The target was an XRE family transcriptional regulator from Sphingomonadales.

Target sequence: MARYLRLDEAASELTKQLGANCKRRRDALGMSQAELAERSGVAASHISHIEHGTANPTLEVLENLAEGLQTTVIELLTIEKTPRIEQS

Starting minibinder sequence: MSERTRRMLRAYIKGKLYPLASQTNLSEALKQRLIEERADRIMEGIPPITVHGLVAELAAFERLVYEVAANQ

Co-folded model of the target and the binder:
């Protein structure tokens, strides 16, 4: 099966990964969604939808989020393959 | 969008295009040409392109390389 023949599945996978990356970085910085909204200029409700994987943001919105999260658009779009959580 | 961010994004996009072309038996020269041309097209649509729009462009490229390979 070709990788992108099921467009809706591929799009959903990327938006869910984007949301996970955003939340992971925000948590690492100790930021609330409201604080990220202030830093990025992206509405807090939009941030919430992005983190839940239910939004379809433009790459311009992602650039604004990346700036607020002190990272890059590429880092937000990158699928993380290795868990970084240490054993307790 | 900064020029540095555009260069990084173009490299990222090419990294997504390469595996799709690699599934075919097209010559390396033709694969490279198709990858560069599609990357240029996608970059012309930024910044308004959405995440779903980017995935749609990757899907269109996959269809293209399979069609080209089938007709060689």
């Amino acid at each position: 099966m070709a990788r992108y023949l099921r467009l809706d599945e591929a799009a959903s996978e990327l938006t869910k990964q984007l949301g996970a990356n955003c939340k992971r970085r925000r948590d690492a910085l100790g930021m609330s969604q409201a604080e990220l909204a202030e830093r990025s200029g992206v509405a807090a409700s939009h941030i919430s939808h992005i983190e839940h994987g239910t939004a379809n943001p433009t790459l311009e919105v992602l650039e604004n989020l990346a700036e607020g999260l002190q990272t890059t658009v590429i880092e937000l779009l990158t699928i993380e393959k290795t868990p970084r959580i240490e054993q307790s | 969008m900064s020029e540095r961010t555009r260069r990084m994004l173009r490299a990222y996009i090419k990294g997504k295009l390469y595996p799709l072309a690699s599934q075919t038996n097209l010559s390396e020269a033709l694969k490279q040409r198709l990858i560069e041309e599609r990357a240029d097209r996608i970059m012309e649509g930024i910044p308004p392109i959405t995440v779903h729009g980017l995935v749609a462009e990757l899907a269109a490229f996959e269809r293209l390389v399979y069609e080209v390979a089938a007709n060689q």

All structures and effects described here came from computation, with nothing measured by experiment.

The first round changed H to Y at position 52, in the binder's third helix. H52 had rested against the target's A11 and N56, and its backbone hydrogen-bonded to N56. Under this mutation, predicted affinity hardly moved, so the starting design remained the template, the best design so far and the basis for the next mutation. Y52 kept the A11 contact and the backbone bond, which suggests that the identity of the ring mattered little.

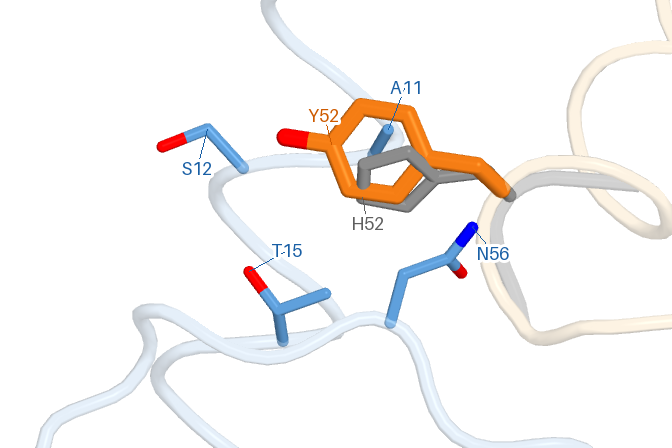
H to Y at position 52, with the old side chain in gray, the new one in orange, and target residues A11, S12, T15 and N56 in blue. Each close-up shows one of several predicted models, with close polar atoms joined by dashes; the description keeps to bonds found in a majority of the models.

Round two combined L to W at position 9 with L to G at position 58. L9, in the first helix, had touched the target's L59 and I74, while L58, in the third, lay against the target's Y4. The variant was predicted to bind far less strongly than the template. W9 touched target L59 and V73 but no longer I74, and G58 made no steady contact. A poorly fitting indole, a helix loosened by glycine, or both could have been responsible.

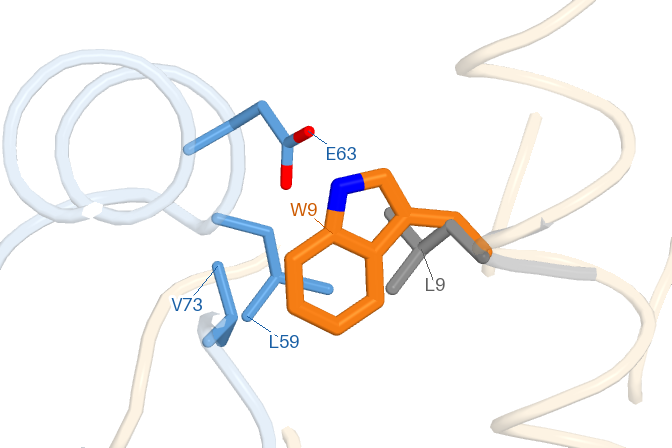
L to W at position 9, with the old binder laid onto the new pose, beside target L59, E63 and V73.

Round three tried V to F at position 51. This third-helix valine sat against the target's L14, T15 and P57, with backbone hydrogen bonds to N56 and P57. The variant bound much worse in the prediction. F51 kept those bonds and reached target L18 and L77, but both it and the binder's T50 stopped nestling against P57. The ring was probably too bulky to let this stretch of the binder sit properly.

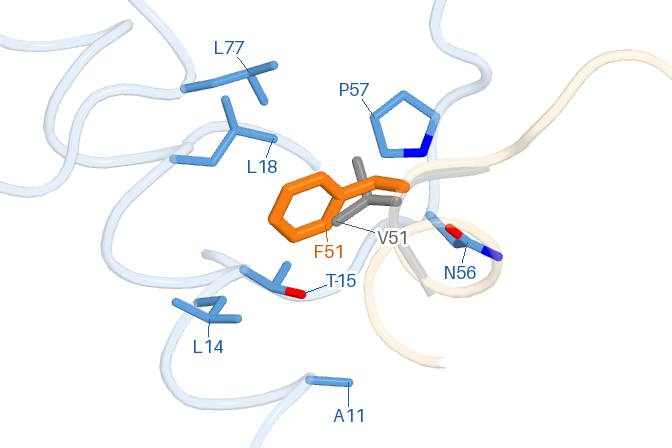
V to F at position 51, among target A11, L14, T15, L18, N56, P57 and L77.

Next came T to Y at position 50, in the loop leading into the binder's third helix. T50 had lain along the target's N56, P57 and T58 and hydrogen-bonded to N56. With tyrosine, computed binding came out far weaker than for the template. Y50 lost the hydrogen bond and the P57 contact, and neighboring V51 lost touch with target T15. A large aromatic side chain seemed a poor match for a spot where binder and target loops ran close together.

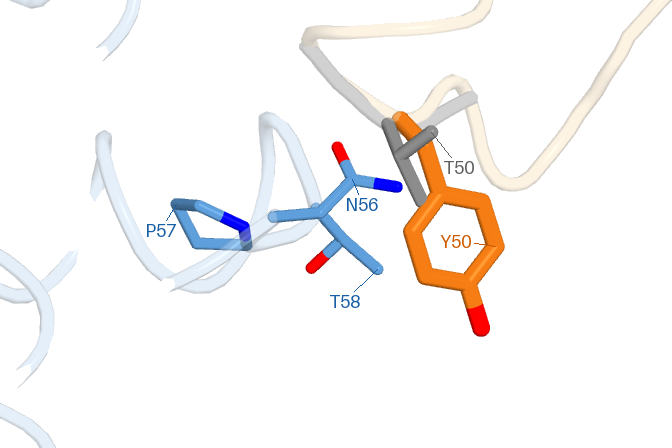
T to Y at position 50, beside target N56, P57 and T58.

Round five changed M to R at position 1, where the methionine at the binder's tip had leaned on the target's E63. The binder's modelled hold on the target loosened. Although arginine can pair with glutamate, R1 found no steady partner, and the binder's L9, I46 and P47 also lost contacts. A charge on a mobile chain end may have been more comfortable in water than at the interface.

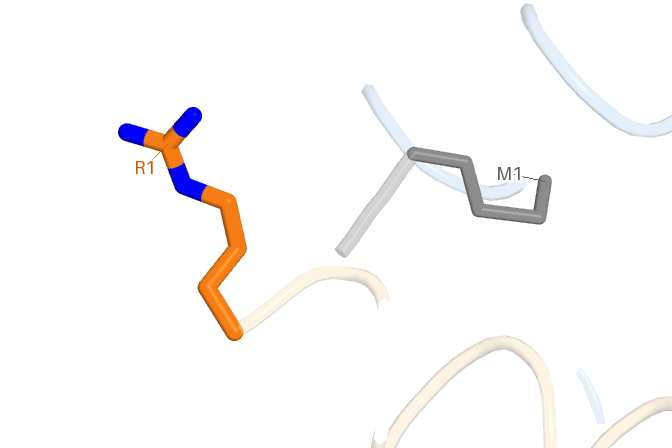
M to R at position 1, with the old binder laid onto the new pose and no target residue near enough to draw.

Round six changed E to Q at position 62, in the third helix. E62 had touched the target's A2, R3 and Y4 and hydrogen-bonded to the backbone of R3 and Y4. Under this mutation, predicted affinity moved upward, and the variant became the template. Q62 bonded to the backbone of target R3 and L5 while resting on Y4, and elsewhere the binder's P47 gained a backbone bond to target L59. An amide can both donate and accept hydrogen bonds, which likely suited this exposed backbone better than a carboxylate that only accepts them.

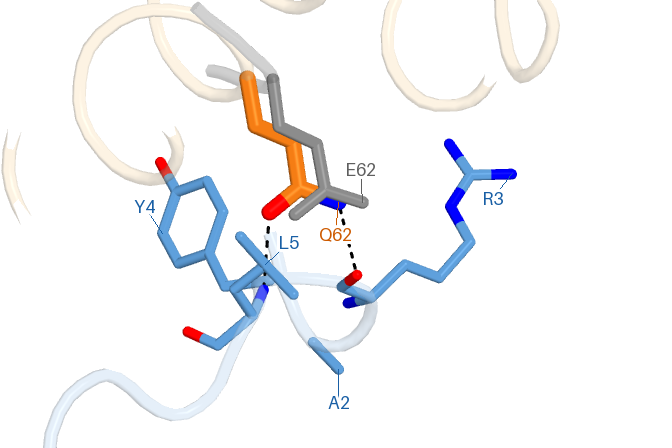
E to Q at position 62, beside target A2, R3, Y4 and L5.

Round seven paired V to I at position 51 with Y to L at position 66. V51 had contacted the target's L14, T15 and P57, and Y66, farther along the same helix, touched the target's R3. This variant was computed to bind less strongly than the template. I51 added a contact with target L62, L66 touched Y4 instead of R3, and the backbone bond between binder P47 and target L59 disappeared. Crowding at position 51 would agree with the phenylalanine result, but losing the tyrosine could equally have been the cause.

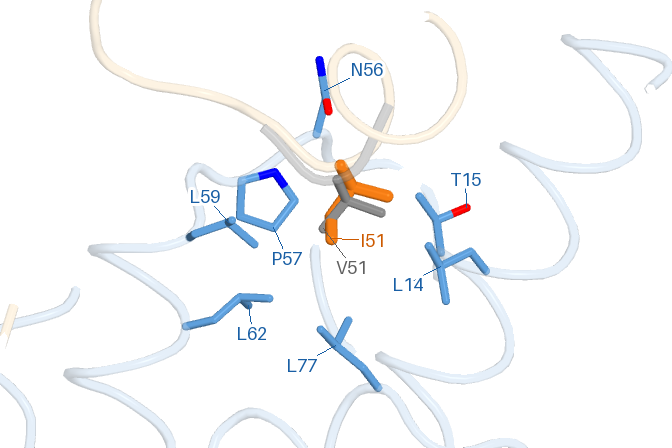
V to I at position 51, among target L14, T15, N56, P57, L59, L62 and L77.

Round eight changed Y to H at position 12, in the first helix, where the tyrosine had lain across the target's I74 and L77. The variant was predicted to bind much worse. H12 still touched I74 but lost L77, including a hydrogen bond to that residue's backbone. The smaller, more polar ring apparently could not cover this hydrophobic patch.

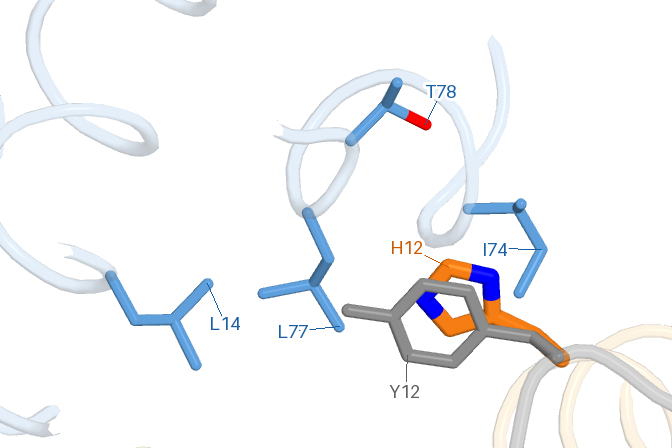
Y to H at position 12, near target L14, I74, L77 and T78.

Round nine changed L to E at position 20, a first-helix residue that touched the target's L5 in the template. With glutamate, modelled binding came out far weaker. E20 had no lasting contact with the target, and the binder's P47 lost its links to target L59 and E60. Replacing a leucine-to-leucine contact with a charge was probably costly in itself, and the distant losses hint that the binder also shifted.

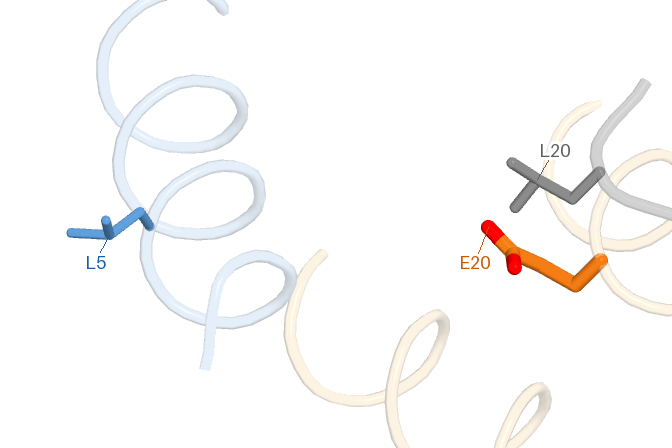
L to E at position 20, beside target L5.

Round ten changed Q to D at position 62, where glutamine had bonded to the backbone of the target's R3 and L5 and rested on Y4. The binder's predicted grip loosened. D62 kept only the Y4 contact. Aspartate is shorter and has no side-chain donor, so it presumably could not bridge the same backbone groups.

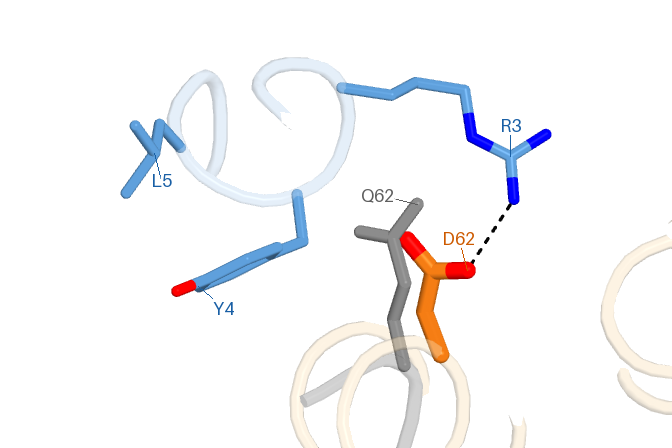
Q to D at position 62, beside target R3, Y4 and L5.

Round eleven tried I to N at position 49. This binder loop residue had met the target's L59 through both nonpolar contact and a backbone-to-backbone hydrogen bond. Under the mutation, computed affinity moved downward. N49 kept the bond but lost the nonpolar contact, and nearby P47 came away from target L59 and E60. A polar amide was likely a poor cover for the target's leucine.

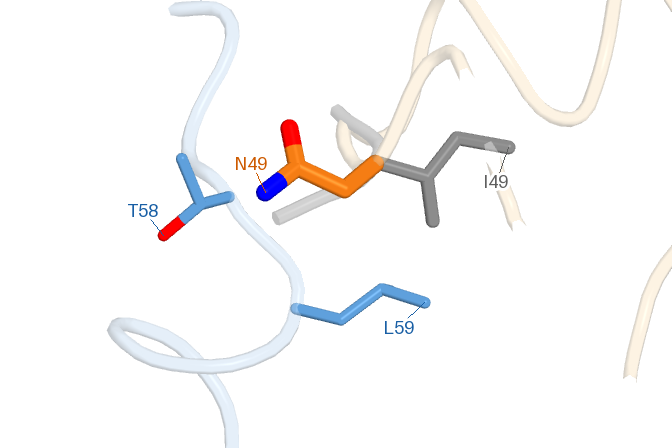
I to N at position 49, beside target T58 and L59.

Round twelve changed T to N at position 50, where threonine had hydrogen-bonded to the target's N56 and touched N56, P57 and T58. The variant was expected to bind less strongly than the template. N50 preserved a bond to N56 but lost P57, and the binder's P47 lost its backbone bonds to the target. Hydrogen bonding alone seemed insufficient here, and threonine's compact, branched shape probably counted too.

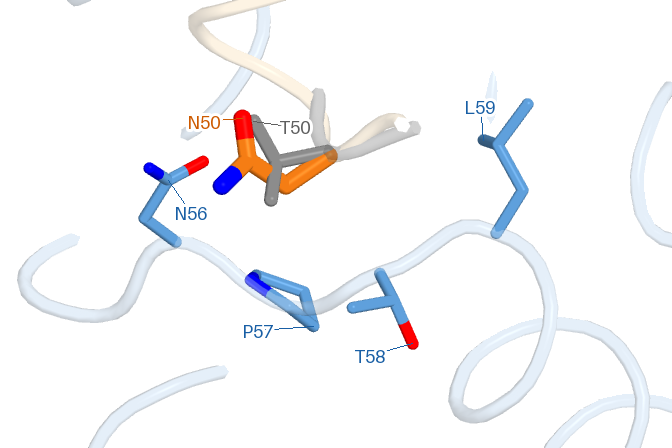
T to N at position 50, beside target N56, P57, T58 and L59.

Round thirteen combined M to E at position 8 with I to L at position 49. M8, in the first helix, had touched the target's I74, and I49 lay against the target's L59. The variant was predicted to bind better, and both mutations entered the template. E8 and L49 kept their predecessors' partners. The binder's P47 lost its backbone bonds to the target, but its M1 reached target L59, and its S2 and T5 formed hydrogen bonds to target E63. Closer seating of the binder's N-terminal end may explain the gain, though neither mutation can be credited alone.

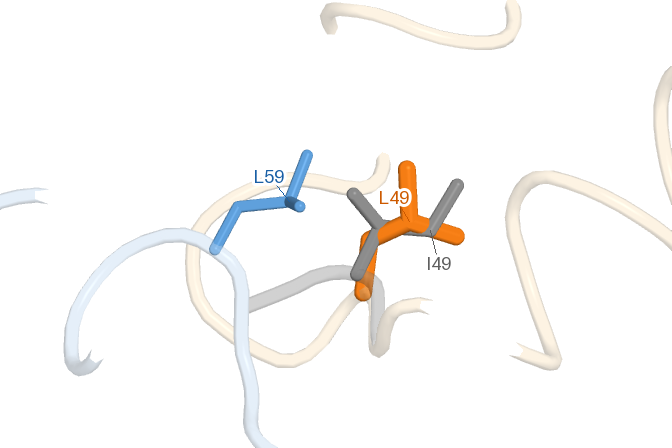
I to L at position 49, beside target L59.

Round fourteen changed L to V at position 49, where the new leucine touched the target's L59 and bonded to its backbone. With valine, predicted binding came out far weaker than for the template. V49 retained both interactions, so the contacts did not explain the drop. Valine may simply have been too short to fill the space well.

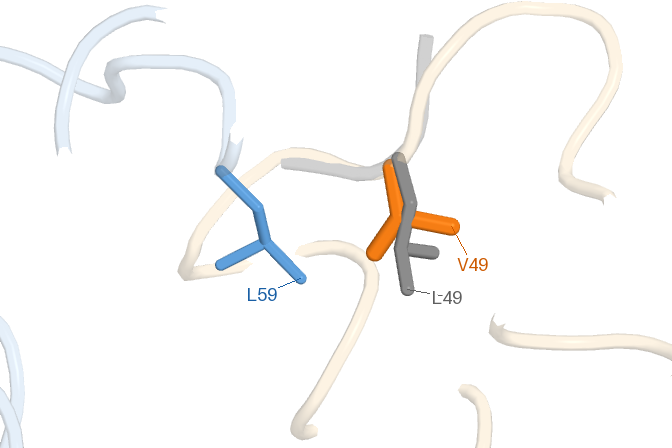
L to V at position 49, beside target L59.

Round fifteen changed T to H at position 5. This first-helix threonine had hydrogen-bonded to the target's E63 and sat against E63 and V73. The binder's computed hold loosened sharply. H5 only grazed E63, and the binder's M1, S2 and E8 lost contacts as well. The larger ring probably could not reproduce the hydroxyl's bond and displaced this end of the helix.

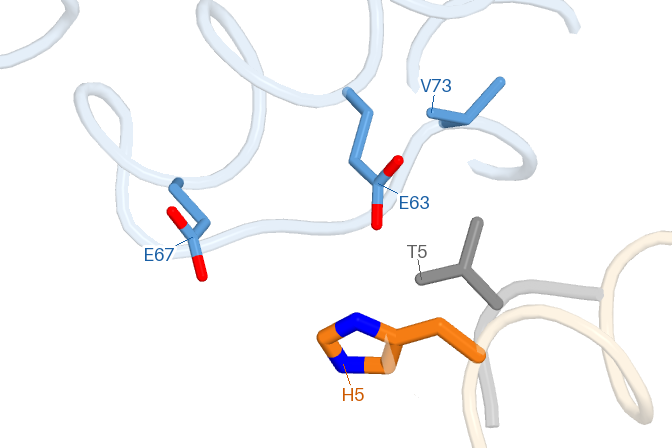
T to H at position 5, near target E63, E67 and V73.

Round sixteen paired T to Y at position 50 with Q to I at position 62. T50 had lain along the target's N56 to T58, and Q62 had bonded to the backbone of the target's R3 and L5. Under these mutations, predicted affinity fell steeply. Y50 again lost P57 and the bond to N56, while I62 merely touched R3. Tyrosine had been very damaging alone in an earlier template, so the isoleucine's share was unclear, although its side chain cannot form hydrogen bonds.

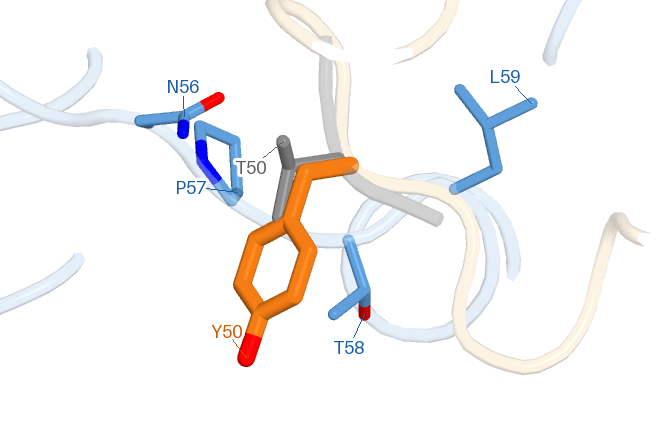
T to Y at position 50, beside target N56, P57, T58 and L59.

Round seventeen changed L to K at position 9, where leucine had contacted the target's L59 and I74. The variant was modelled as binding far less strongly than the template. K9 formed a salt bridge with target E63 but left the hydrophobic residues, and the binder's M1 and S2 lost their own contacts with E63. The new charge pair apparently could not repay the loss of nonpolar burial and of the interactions it displaced.

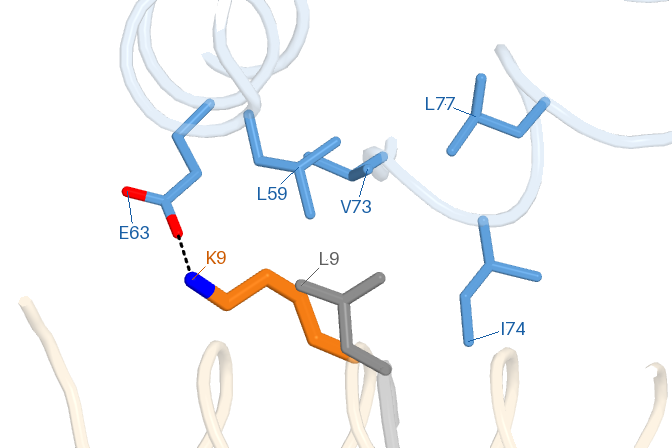
L to K at position 9, among target L59, E63, V73, I74 and L77.

Round eighteen changed P to A at position 47, a binder loop residue that had rested against the target's E60. The variant bound better in the prediction and became the template. A47 kept that contact and added a backbone-to-backbone hydrogen bond with E60, while the binder's S2 gained a side-chain bond to target E63. Removing the proline ring may have let the loop settle more easily. Proline had also bonded to E60's backbone in an earlier template, so alanine was not essential for such a link.

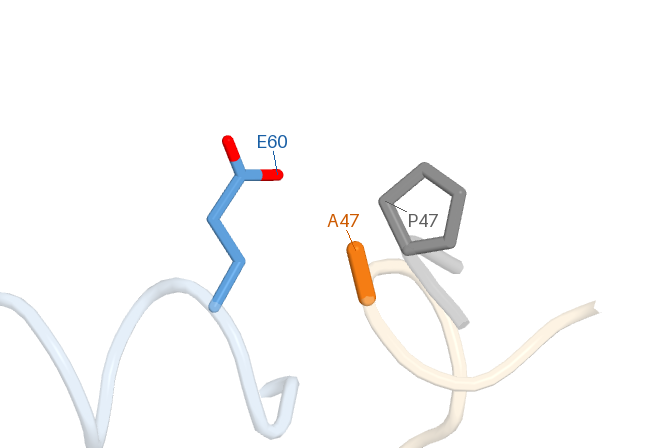
P to A at position 47, beside target E60.

Round nineteen changed S to N at position 2, near the binder's tip, where serine had bonded to the target's E63 through both backbone and side chain. With asparagine, computed binding came out about equal, and the template stayed as it was. N2 made the same bonds, suggesting that either small polar residue could serve.

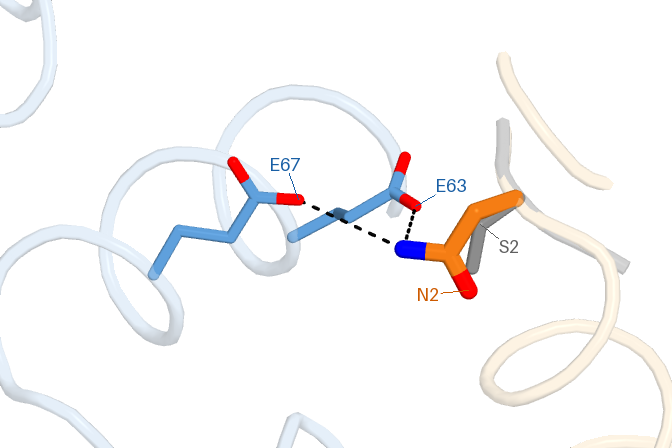
S to N at position 2, near target E63 and E67.

The best design overall was therefore the one from round eighteen. It carried M to E at position 8, P to A at position 47, I to L at position 49 and E to Q at position 62. It was predicted to bind far better than the starting design, and its interface was modelled with confidence.

Final sequence: MSERTRRELRAYIKGKLYPLASQTNLSEALKQRLIEERADRIMEGIAPLTVHGLVAELAAFQRLVYEVAANQ

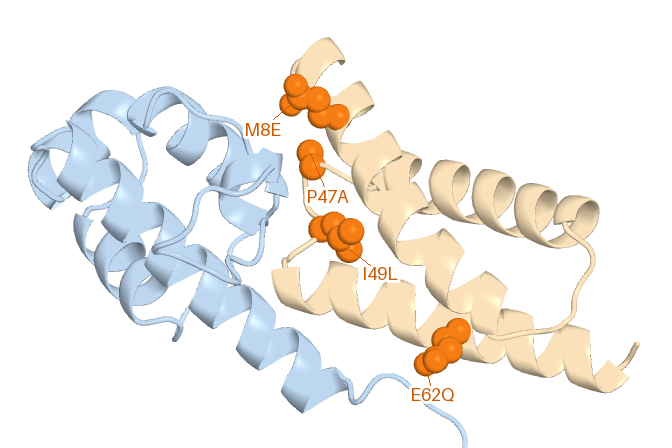
The whole final complex, with the target in pale blue, the binder in pale orange and the side chains that differ from the start as orange spheres.

Taken together, the predictions favored a binder loop fitted closely along the target's N56 to E60, held by backbone hydrogen bonds and modestly sized side chains. On the binder, that meant alanine over proline at 47, leucine or isoleucine at 49 against target L59, threonine at 50, and valine at 51 facing target L14 and T15. They also favored hydrophobic cover for the target's L59, I74 and L77, supplied by the binder's L9 and Y12. Leucine was preferred to glutamate at binder position 20, although it made no steady target contact in the final complex.

Polar groups did best at the edges, with serine or asparagine at binder position 2 and threonine at 5 bonding to target E63, and glutamine at 62 bonding to the target's N-terminal backbone. The predictions argued against charges in place of the binder's M1, L9 or L20, rings at 5, 50 or 51, and shorter side chains at 12, 49 or 62. A new salt bridge or a longer reach brought no predicted benefit when it came at the cost of an existing close fit.